# Reshaping a nanobody against the SufE surface

The target is SufE, a bacterial protein that helps assemble iron-sulfur clusters. The binder, a nanobody, covers a mostly helical surface. One edge offers Thr96, Asp98, Pro99, Glu100 and His103; the other offers Gln116, Leu119, Glu120, Asn124 and Tyr127. It is a mixed landscape: greasy patches, polar groups and several negative charges.

Target sequence: MEETISRYKEDFDLFPTANDKLEYIFDLGKKHTTLPEEEKNDETFVEGCASAAWLVGKCKDGRLVLRGEGTSEMAKGMLTLLLDIFNNRTPDEILTFDPEKLHEMGVIELLSPVRQQSLEAFLNKVYAYAKRCKEKEIPNES

Starting nanobody sequence: QVQLVESGGGLVQAEGSLRLSCLVSGDISGNNSLGWYRQAPGKQREFVARILVDGSIEYADSVRGRFTISKDNSKKTLYLQMGSLQPEDTAVYYCRLVSVFSYWGQGTQVTVSS

This is the structural model for those sequences.
Amino acid sequence: MEETISRYKEDFDLFPTANDKLEYIFDLGKKHTTLPEEEKNDETFVEGCASAAWLVGKCKDGRLVLRGEGTSEMAKGMLTLLLDIFNNRTPDEILTFDPEKLHEMGVIELLSPVRQQSLEAFLNKVYAYAKRCKEKEIPNES
Amino acid sequence: QVQLVESGGGLVQAEGSLRLSCLVSGDISGNNSLGWYRQAPGKQREFVARILVDGSIEYADSVRGRFTISKDNSKKTLYLQMGSLQPEDTAVYYCRLVSVFSYWGQGTQVTVSS
């Protein structure tokens, strides 16, 4: 996680203005993938996003495998960045992730308050999947 | 929304002690960290101490060994126990909660006289 975060911070630091950083985020969205329609349902829906979005999380070999789809250009770019950070990480890595890292990258300050709420909704969905993945690693204790 | 209210500031002599409190209210979800910052007149706001998401603790070098950060989750309160206070510790002390949002309290004044 730290290596990926550092790479994005370096990339953001190459762009001198907020508009240049926003364009970088939109360019990340060109790599955005989609989900099959059967995976877009109430369970995968990200509640609280300003635009429709879906996240699928599966626990594989003690790691959370994430895939998603966003519908706005900002959501597509942000989703690409967030998946790059959180995909294929352990639950403990995700559940101890320091949100200060997002502030230090400068990504939070680029977002309107509504978009910040959407980012919080994405992260909360990731955390929820990570908690379920952690419980599956210790499922028979209860 | 999240709200932070600091208390416990005041005037104290050098080598004295104070305990700051920060009451956290509102809906908090997801990963977050809690900490203390301070700002002396004419200076930039500086880090003092924080409790990270994993419960580990960080201190600024200038306060290490003199200050103790702690929290009581049942009371939703963050504490800063300040000991061996010096005049250079004089500042407004701010509580901060970091999630996707960064929340600040209004601050509490600490004044250390020589």
């Amino acid at each position: 996680m730290e290596e990926t975060i550092s790479r994005y911070k370096e990339d953001f630091d190459l762009f001198p203005t907020a508009n240049d950083k926003l364009e970088y985020i939109f360019d990340l969205g060109k790599k955005h993938t989609t989900l099959p329609e059967e995976e877009k349902n109430d369970e995968t829906f990200v509640e609280g996003c300003a635009s429709a979005a879906w996240l699928v999380g599966k626990c594989k070999d003690g790691r959370l495998v994430l895939r998603g789809e966003g519908t706005s250009e900002m959501a597509k770019g942000m989703l690409t960045l967030l998946l790059d950070i959180f995909n294929n990480r352990t639950p403990d890595e995700i559940l101890t992730f320091d949100p200060e890292k997002l502030h230090e990258m400068g990504v939070i300050e680029l977002l309107s308050p509504v978009r910040q709420q959407s980012l919080e909704a994405f992260l909360n969905k990731v955390y929820a999947y990570a908690k379920r993945c952690k419980e599956k690693e210790i499922p028979n204790e209860s | 929304q999240v709200q932070l209210v600091e208390s416990g500031g005041g005037l104290v002599q050098a080598e004295g002690s104070l305990r700051l409190s920060c009451l956290v209210s509102g809906d908090i979800s997801g990963n977050n960290s809690l900490g203390w910052y301070r700002q002396a007149p004419g200076k930039q706001r500086e880090f003092v101490a924080r409790i990270l998401v994993d419960g580990s603790i960080e201190y600024a070098d200038s306060v290490r060994g003199r200050f103790t950060i702690s929290k009581d989750n049942s009371k939703k309160t963050l504490y800063l126990q300040m000991g061996s206070l010096q005049p250079e510790d004089t500042a407004v002390y701010y509580c901060r909660l970091v999630s996707v949002f960064s929340y600040w309290g209004q601050g509490t004044q600490v004044t250390v006289s020589s």

Residues are numbered sequentially along each chain, not by an antibody scheme. In the starting model, the nanobody's first loop (CDR1) sits near Asn124 and Tyr127, its second (CDR2) near Thr96 and Asp98, and its third (CDR3) runs from Glu100 to Gln116. Each round tests mutations on the current lead. All structures and all verdicts on binding here are computed, not measured.

## G30Y and V53L

Gly30, in CDR1, only grazes the target's Asn124 and Tyr127. Val53, in CDR2, packs against Thr96. The mutations put a large aromatic ring at 30 and a longer greasy chain at 53.

Honestly, the G30Y/V53L mutant looks like a big step backward in the predictions, so the current lead stays. The model finds no dependable placement for either new side chain. Added bulk may be hard to fit here, but the pair doesn't show which mutation matters.

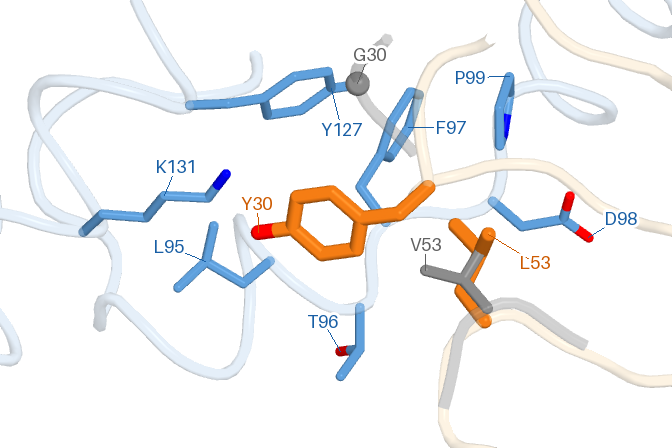
G30Y and V53L on the earlier design's pose, near Leu95, Thr96, Asp98 and Tyr127 of the target; old side chains are gray, new ones orange and target residues blue. These views use one predicted model apiece and draw its polar contacts as dashes; the text counts only contacts that most of the models share.

## R96S and S99A

Both positions lie in CDR3. Arg96 forms a salt bridge, an attraction between opposite charges, with the target's Glu100. The backbone of Ser99 hydrogen-bonds to His103.

For the R96S/S99A variant, predicted binding to the target deteriorates sharply, and the lead is unchanged. No trustworthy contacts can be read for the new residues. Serine has no charge to offer Glu100, which probably hurts; the share owed to S99A is unknown.

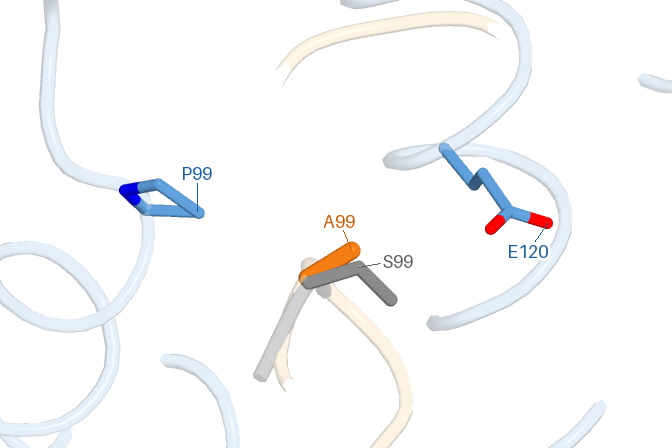
S99A, with Pro99 and Glu120 of the target.

## G30F and S99W

Gly30 returns, this time becoming phenylalanine, while Ser99 becomes tryptophan. As before, Gly30 makes only slight contact with Asn124 and Tyr127, and Ser99 holds His103 through its backbone.

So here's the deal with the G30F/S99W variant: it is predicted to bind the target much worse. The lead carries on as it was. Neither ring gets a reliable position in the model. Two small residues have become large ones, so crowding is a reasonable suspicion.

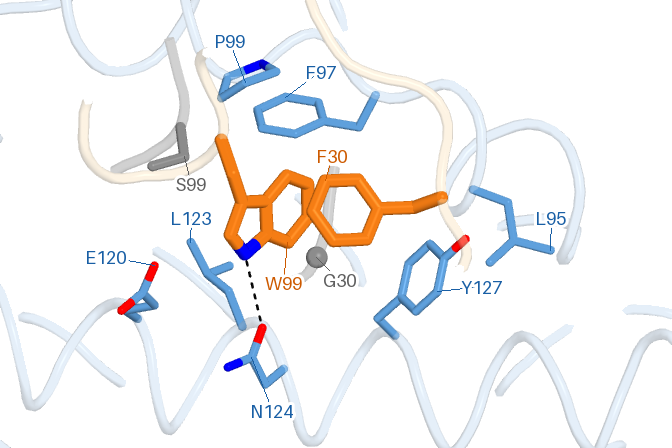
S99W and G30F, near Phe97, Pro99, Glu120, Asn124 and Tyr127 of the target.

## S29N and N32L

Ser29 and Asn32 are both in CDR1. Ser29 hydrogen-bonds to the target's Asn124, while Asn32 lightly brushes Pro99. One mutation swaps a polar residue for a larger polar one; the other swaps polar for greasy.

Honestly, the S29N/N32L mutant looks like a major step backward by computation, and it is not carried forward. With the predicted interface unsettled, the contacts cannot explain why or separate the two mutations.

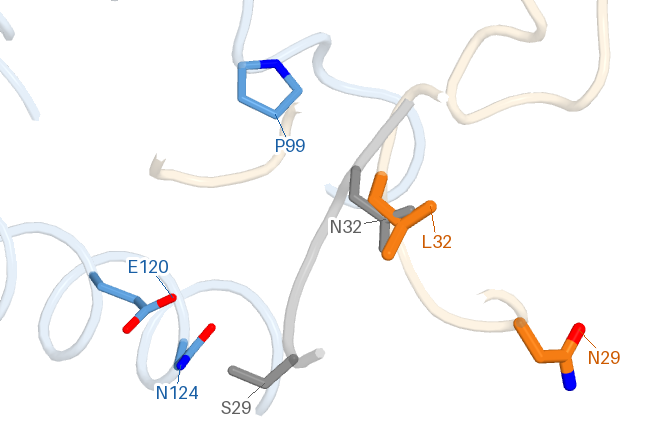
S29N and N32L on the earlier design's pose, with Pro99, Glu120 and Asn124 of the target.

## F101R and S102Q

At the end of CDR3, Phe101 lies against the target's Gln116, Gln117 and Glu120. Its neighbor Ser102 has only a passing contact with His103. The mutations introduce a positive charge and a longer polar chain.

For the F101R/S102Q variant, binding to the target probably deteriorates, plainly though not drastically. The lead holds. Here the model does give a readable interface: Arg101 has just marginal contact with Gln116 and Glu120, while Gln102 now packs against His103. Elsewhere, Val53 gains Phe97 and Asn31 loses Pro99. The likeliest cost is the broad aromatic contact of Phe101, which arginine's charge doesn't appear to replace.

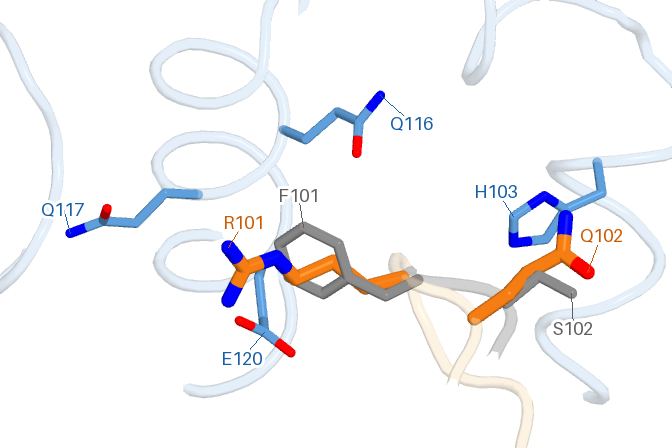
F101R and S102Q, with His103, Gln116, Gln117 and Glu120 of the target.

## S29A and D54S

Ser29 has its hydrogen bond to the target's Asn124; Asp54, in CDR2, packs against Thr96. Alanine removes the hydroxyl at 29, and serine removes the negative charge at 54.

So here's the deal with the S29A/D54S variant: the prediction is that it binds the target far worse. The lead remains in place. The new contacts can't be resolved with confidence. Alanine's side chain cannot hydrogen-bond to Asn124, a plausible part of the loss, but D54S may contribute too.

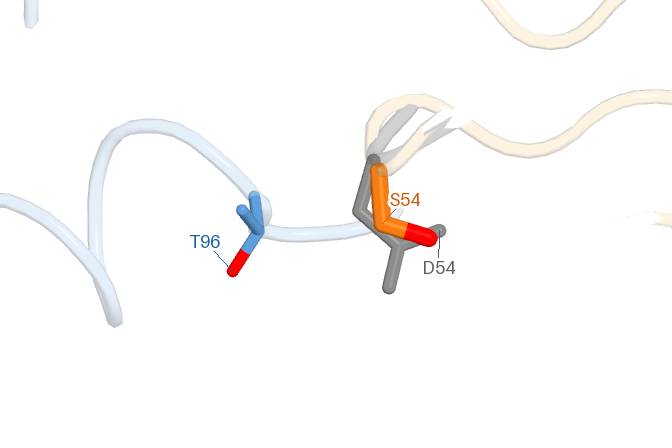
D54S on the earlier design's pose, with Thr96 of the target.

## R50N and V53N

These CDR2 mutations both introduce asparagine. Arg50 forms a salt bridge with the target's Asp98, and Val53 packs on Thr96.

Honestly, the R50N/V53N mutant looks like a large step backward in the modelling, leaving the lead untouched. Neither asparagine settles into a credible arrangement. Asparagine is neutral, so the charge attraction to Asp98 is gone, a likely contributor alongside whatever V53N does.

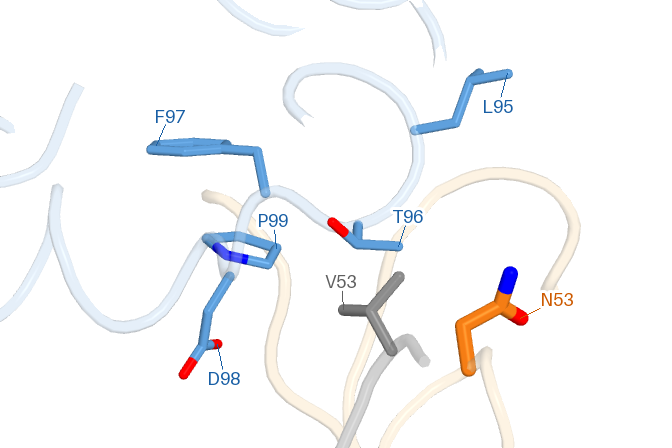
V53N on the earlier design's pose, near Thr96, Phe97, Asp98 and Pro99 of the target.

## S29A and R96Y

S29A appears again, now beside R96Y. The residues being replaced hydrogen-bond to the target's Asn124 and pair with the charge of Glu100, respectively.

For the S29A/R96Y variant, expected binding to the target deteriorates heavily, and the lead is kept. The model cannot place the altered side chains securely. Tyrosine is large and can hydrogen-bond, but it lacks arginine's positive charge, which may be what Glu100 calls for.

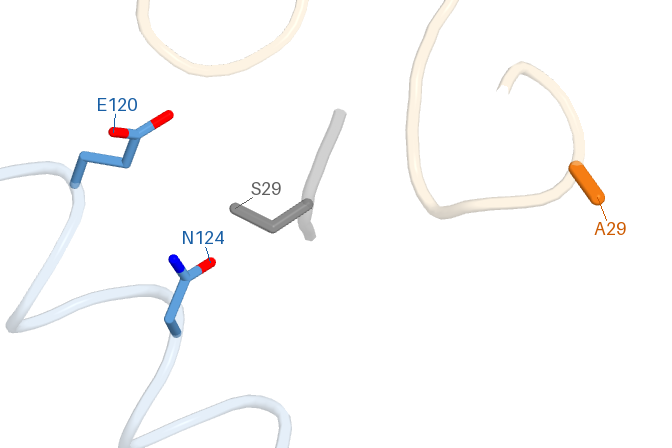
S29A on the earlier design's pose, with Glu120 and Asn124 of the target.

## R96L and S102G

Arg96 is replaced once more, this time by greasy leucine, ending its salt bridge with the target's Glu100. Ser102, which scarcely meets His103, becomes glycine.

So here's the deal with the R96L/S102G variant: it is modelled to bind the target much worse. The lead stands. There is no reliable new interface to inspect. Leucine offers nothing to balance Glu100's charge, though the glycine could also play a part.

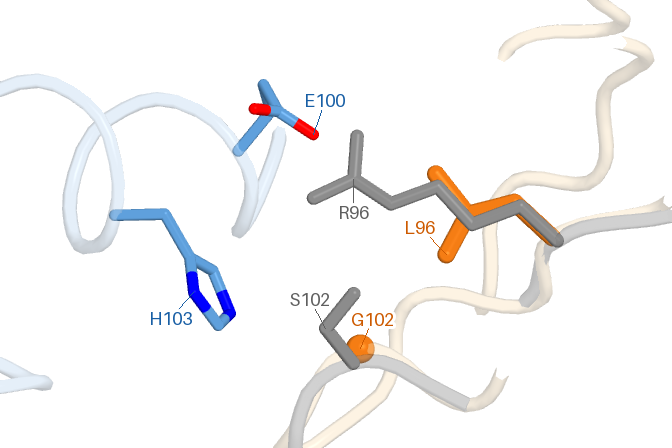
R96L and S102G on the earlier design's pose, with Glu100 and His103 of the target.

## N31R and F101R

Asn31 is a busy CDR1 residue: its side chain hydrogen-bonds to the backbone of the target's Ile94 and Phe97, and it packs on Pro99 and Tyr127. Phe101 packs on Gln116, Gln117 and Glu120. Both become arginine.

Honestly, the N31R/F101R mutant looks like a steep step backward in the predictions, so neither mutation is kept. The new contacts are too uncertain to describe. Arginine is longer than asparagine and charged, so it may not fit the same spot, while F101R gives up an aromatic ring.

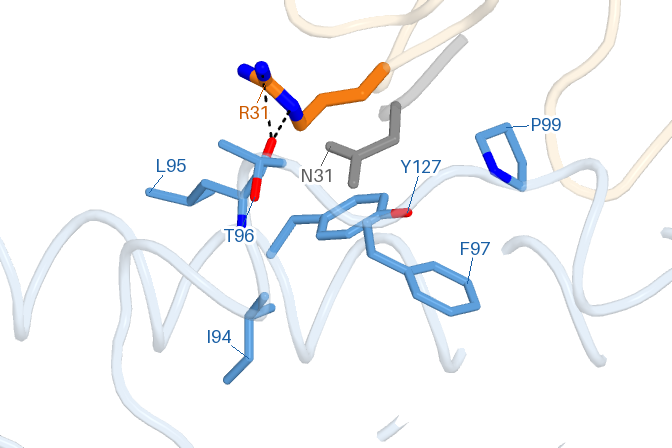
N31R, near Ile94, Phe97, Pro99 and Tyr127 of the target.

## N31S and V53L

Asn31, with its backbone hydrogen bonds and its packing on Pro99 and Tyr127, now becomes serine. V53L makes a second appearance, at the position that packs on Thr96.

For the N31S/V53L variant, binding to the target probably deteriorates by a wide margin, and the lead doesn't change. Again the model commits to no clear contacts. Serine is polar but shorter than asparagine, so it may not reach the same partners; V53L remains a possible culprit.

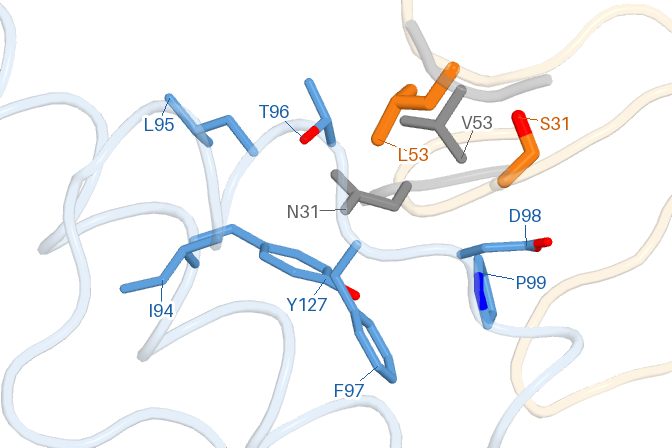
N31S and V53L on the earlier design's pose, near Ile94, Thr96, Phe97 and Tyr127 of the target.

## S33D and D54E

Ser33, in CDR1, lightly touches the target's Asp98, and Asp54 packs on Thr96. S33D adds a negative charge; D54E keeps one but lengthens the side chain.

So here's the deal with the S33D/D54E variant: it is computed to bind the target far worse. The lead is retained. The resulting interface is not defined well enough to read. Placing another negative charge near Asp98 could cause repulsion, though D54E is not cleared.

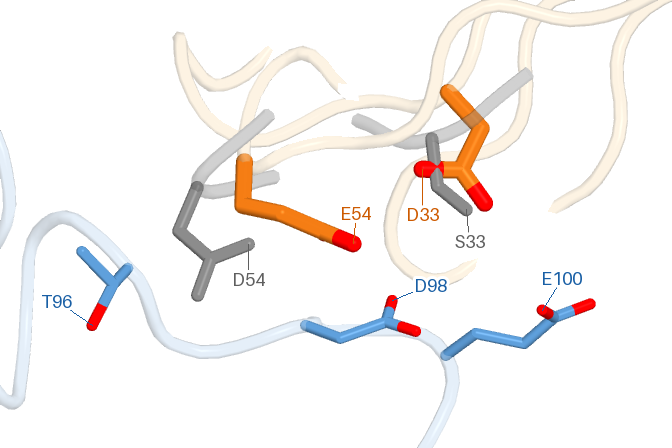
S33D and D54E, with Thr96, Asp98 and Glu100 of the target.

## V53P and S99T

Val53 packs on the target's Thr96, and Ser99 uses its backbone to hydrogen-bond to His103. Proline is a rigid residue; threonine is serine with one extra methyl group.

Honestly, the V53P/S99T mutant looks like a clear improvement in the predictions, and both mutations join the current lead. Pro53 packs on Thr96 and also Asp98. Thr99 keeps the backbone bond to His103 and adds a hydrogen bond to Glu120. Asn31 loses its packing on Pro99. The added contacts plausibly outweigh that loss, but the two mutations' shares can't be separated.

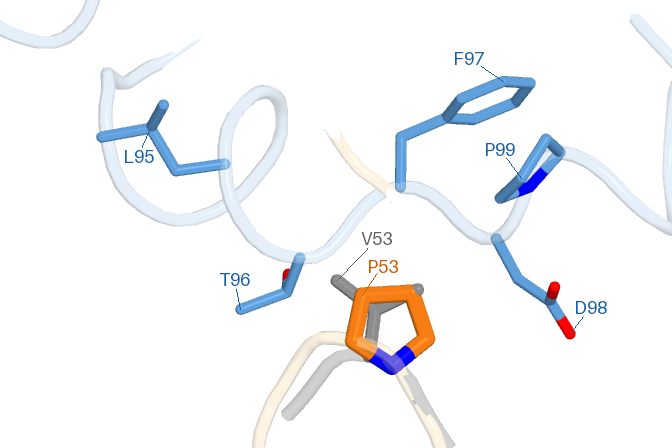
V53P, near Leu95, Thr96, Phe97, Asp98 and Pro99 of the target.

## N32Y and S102V

On the updated lead, Asn32 brushes the target's Pro99 and Ser102 brushes His103. Tyrosine brings an aromatic ring to CDR1, and valine a greasy side chain to CDR3.

For the N32Y/S102V variant, predicted binding to the target improves clearly, so these mutations are carried forward as well. Yet both new residues touch their old partners just as lightly. The notable gain is elsewhere: Ser29's backbone hydrogen-bonds to Lys131. The direct contacts don't explain how the mutations bring this about.

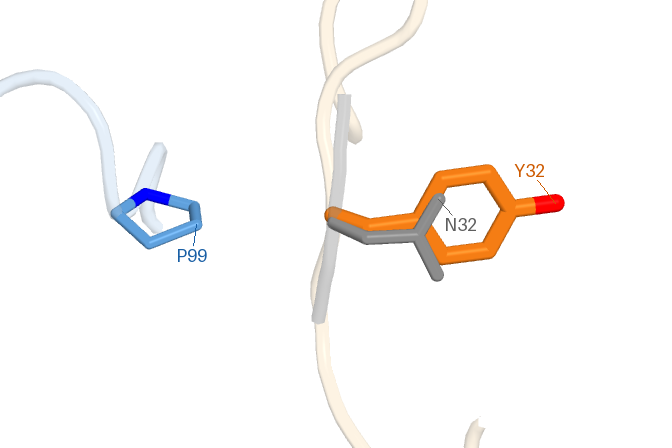
N32Y, with Pro99 of the target.

## N31V and V100W

In the current lead, Asn31's side chain hydrogen-bonds to the backbone of the target's Ile94, Leu95 and Phe97, and packs on Leu95 and Tyr127. Val100, in CDR3, has a backbone hydrogen bond to His103 and packs on Ile108, Gln116, Leu119 and Glu120.

So here's the deal with the N31V/V100W variant: it is predicted to bind the target much worse, and the lead keeps its place. Val31 still packs on Leu95 and Tyr127 but loses the hydrogen bonds, which its side chain cannot make. Trp100 shifts to Leu102, Glu120, Leu123 and Asn124, without the His103 bond. Ser29 loses Asn124 and Lys131, and Pro53 loses Phe97. Small gains by Val98 on Pro99 and Val102 on His103 don't seem to compensate.

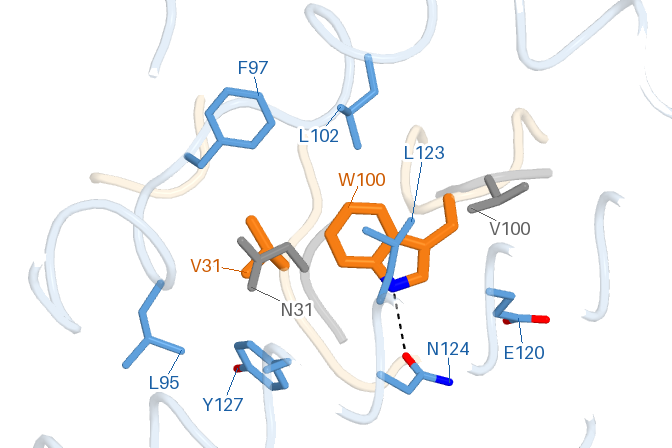
V100W and N31V, near Leu95, Leu102, Glu120, Leu123, Asn124 and Tyr127 of the target.

## The overall best design

The best design carries V53P, S99T, N32Y and S102V, and is predicted to bind far better than the starting nanobody.

Final nanobody sequence: QVQLVESGGGLVQAEGSLRLSCLVSGDISGNYSLGWYRQAPGKQREFVARILPDGSIEYADSVRGRFTISKDNSKKTLYLQMGSLQPEDTAVYYCRLVTVFVYWGQGTQVTVSS

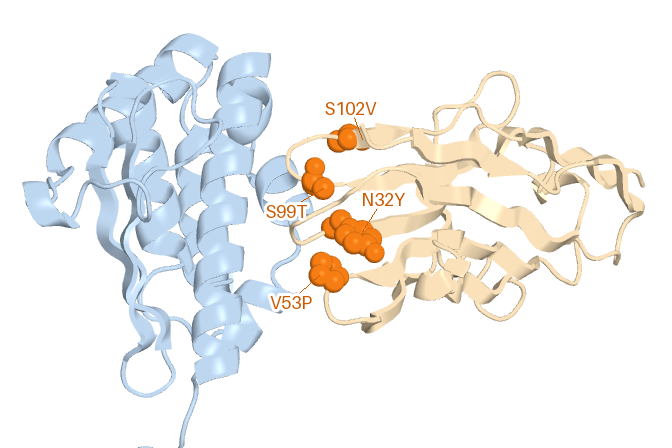
The whole final complex, with the target pale blue, the nanobody pale orange and the side chains that differ from the start as orange spheres.

## What this surface wants from a binder

The predictions favor positive charge facing the target's acidic patch: arginine at 96 for Glu100 and at 50 for Asp98. Every replacement of either falls, though always with a partner mutation. They also favor asparagine at 31, where arginine, serine and valine all appear in losing pairs, and an aromatic ring at 101, where arginine does poorly twice.

At 53, proline appears in a winning pair, while leucine and asparagine do not. At 99, threonine looks suitable; alanine and tryptophan appear in losing pairs. Small, greasy Val100 fits its mixed pocket, and tryptophan there is suspect. Keeping Ser29 and Asp54 is the cautious choice. Tyr32 and Val102 belong to the best design, but their benefit is unexplained.

What to avoid, on this evidence, is bulk at 30, lost charge at 50 or 96, and probably added negative charge near Asp98. Because mutations were tested in pairs, single-mutation tests would be needed to settle each one's share.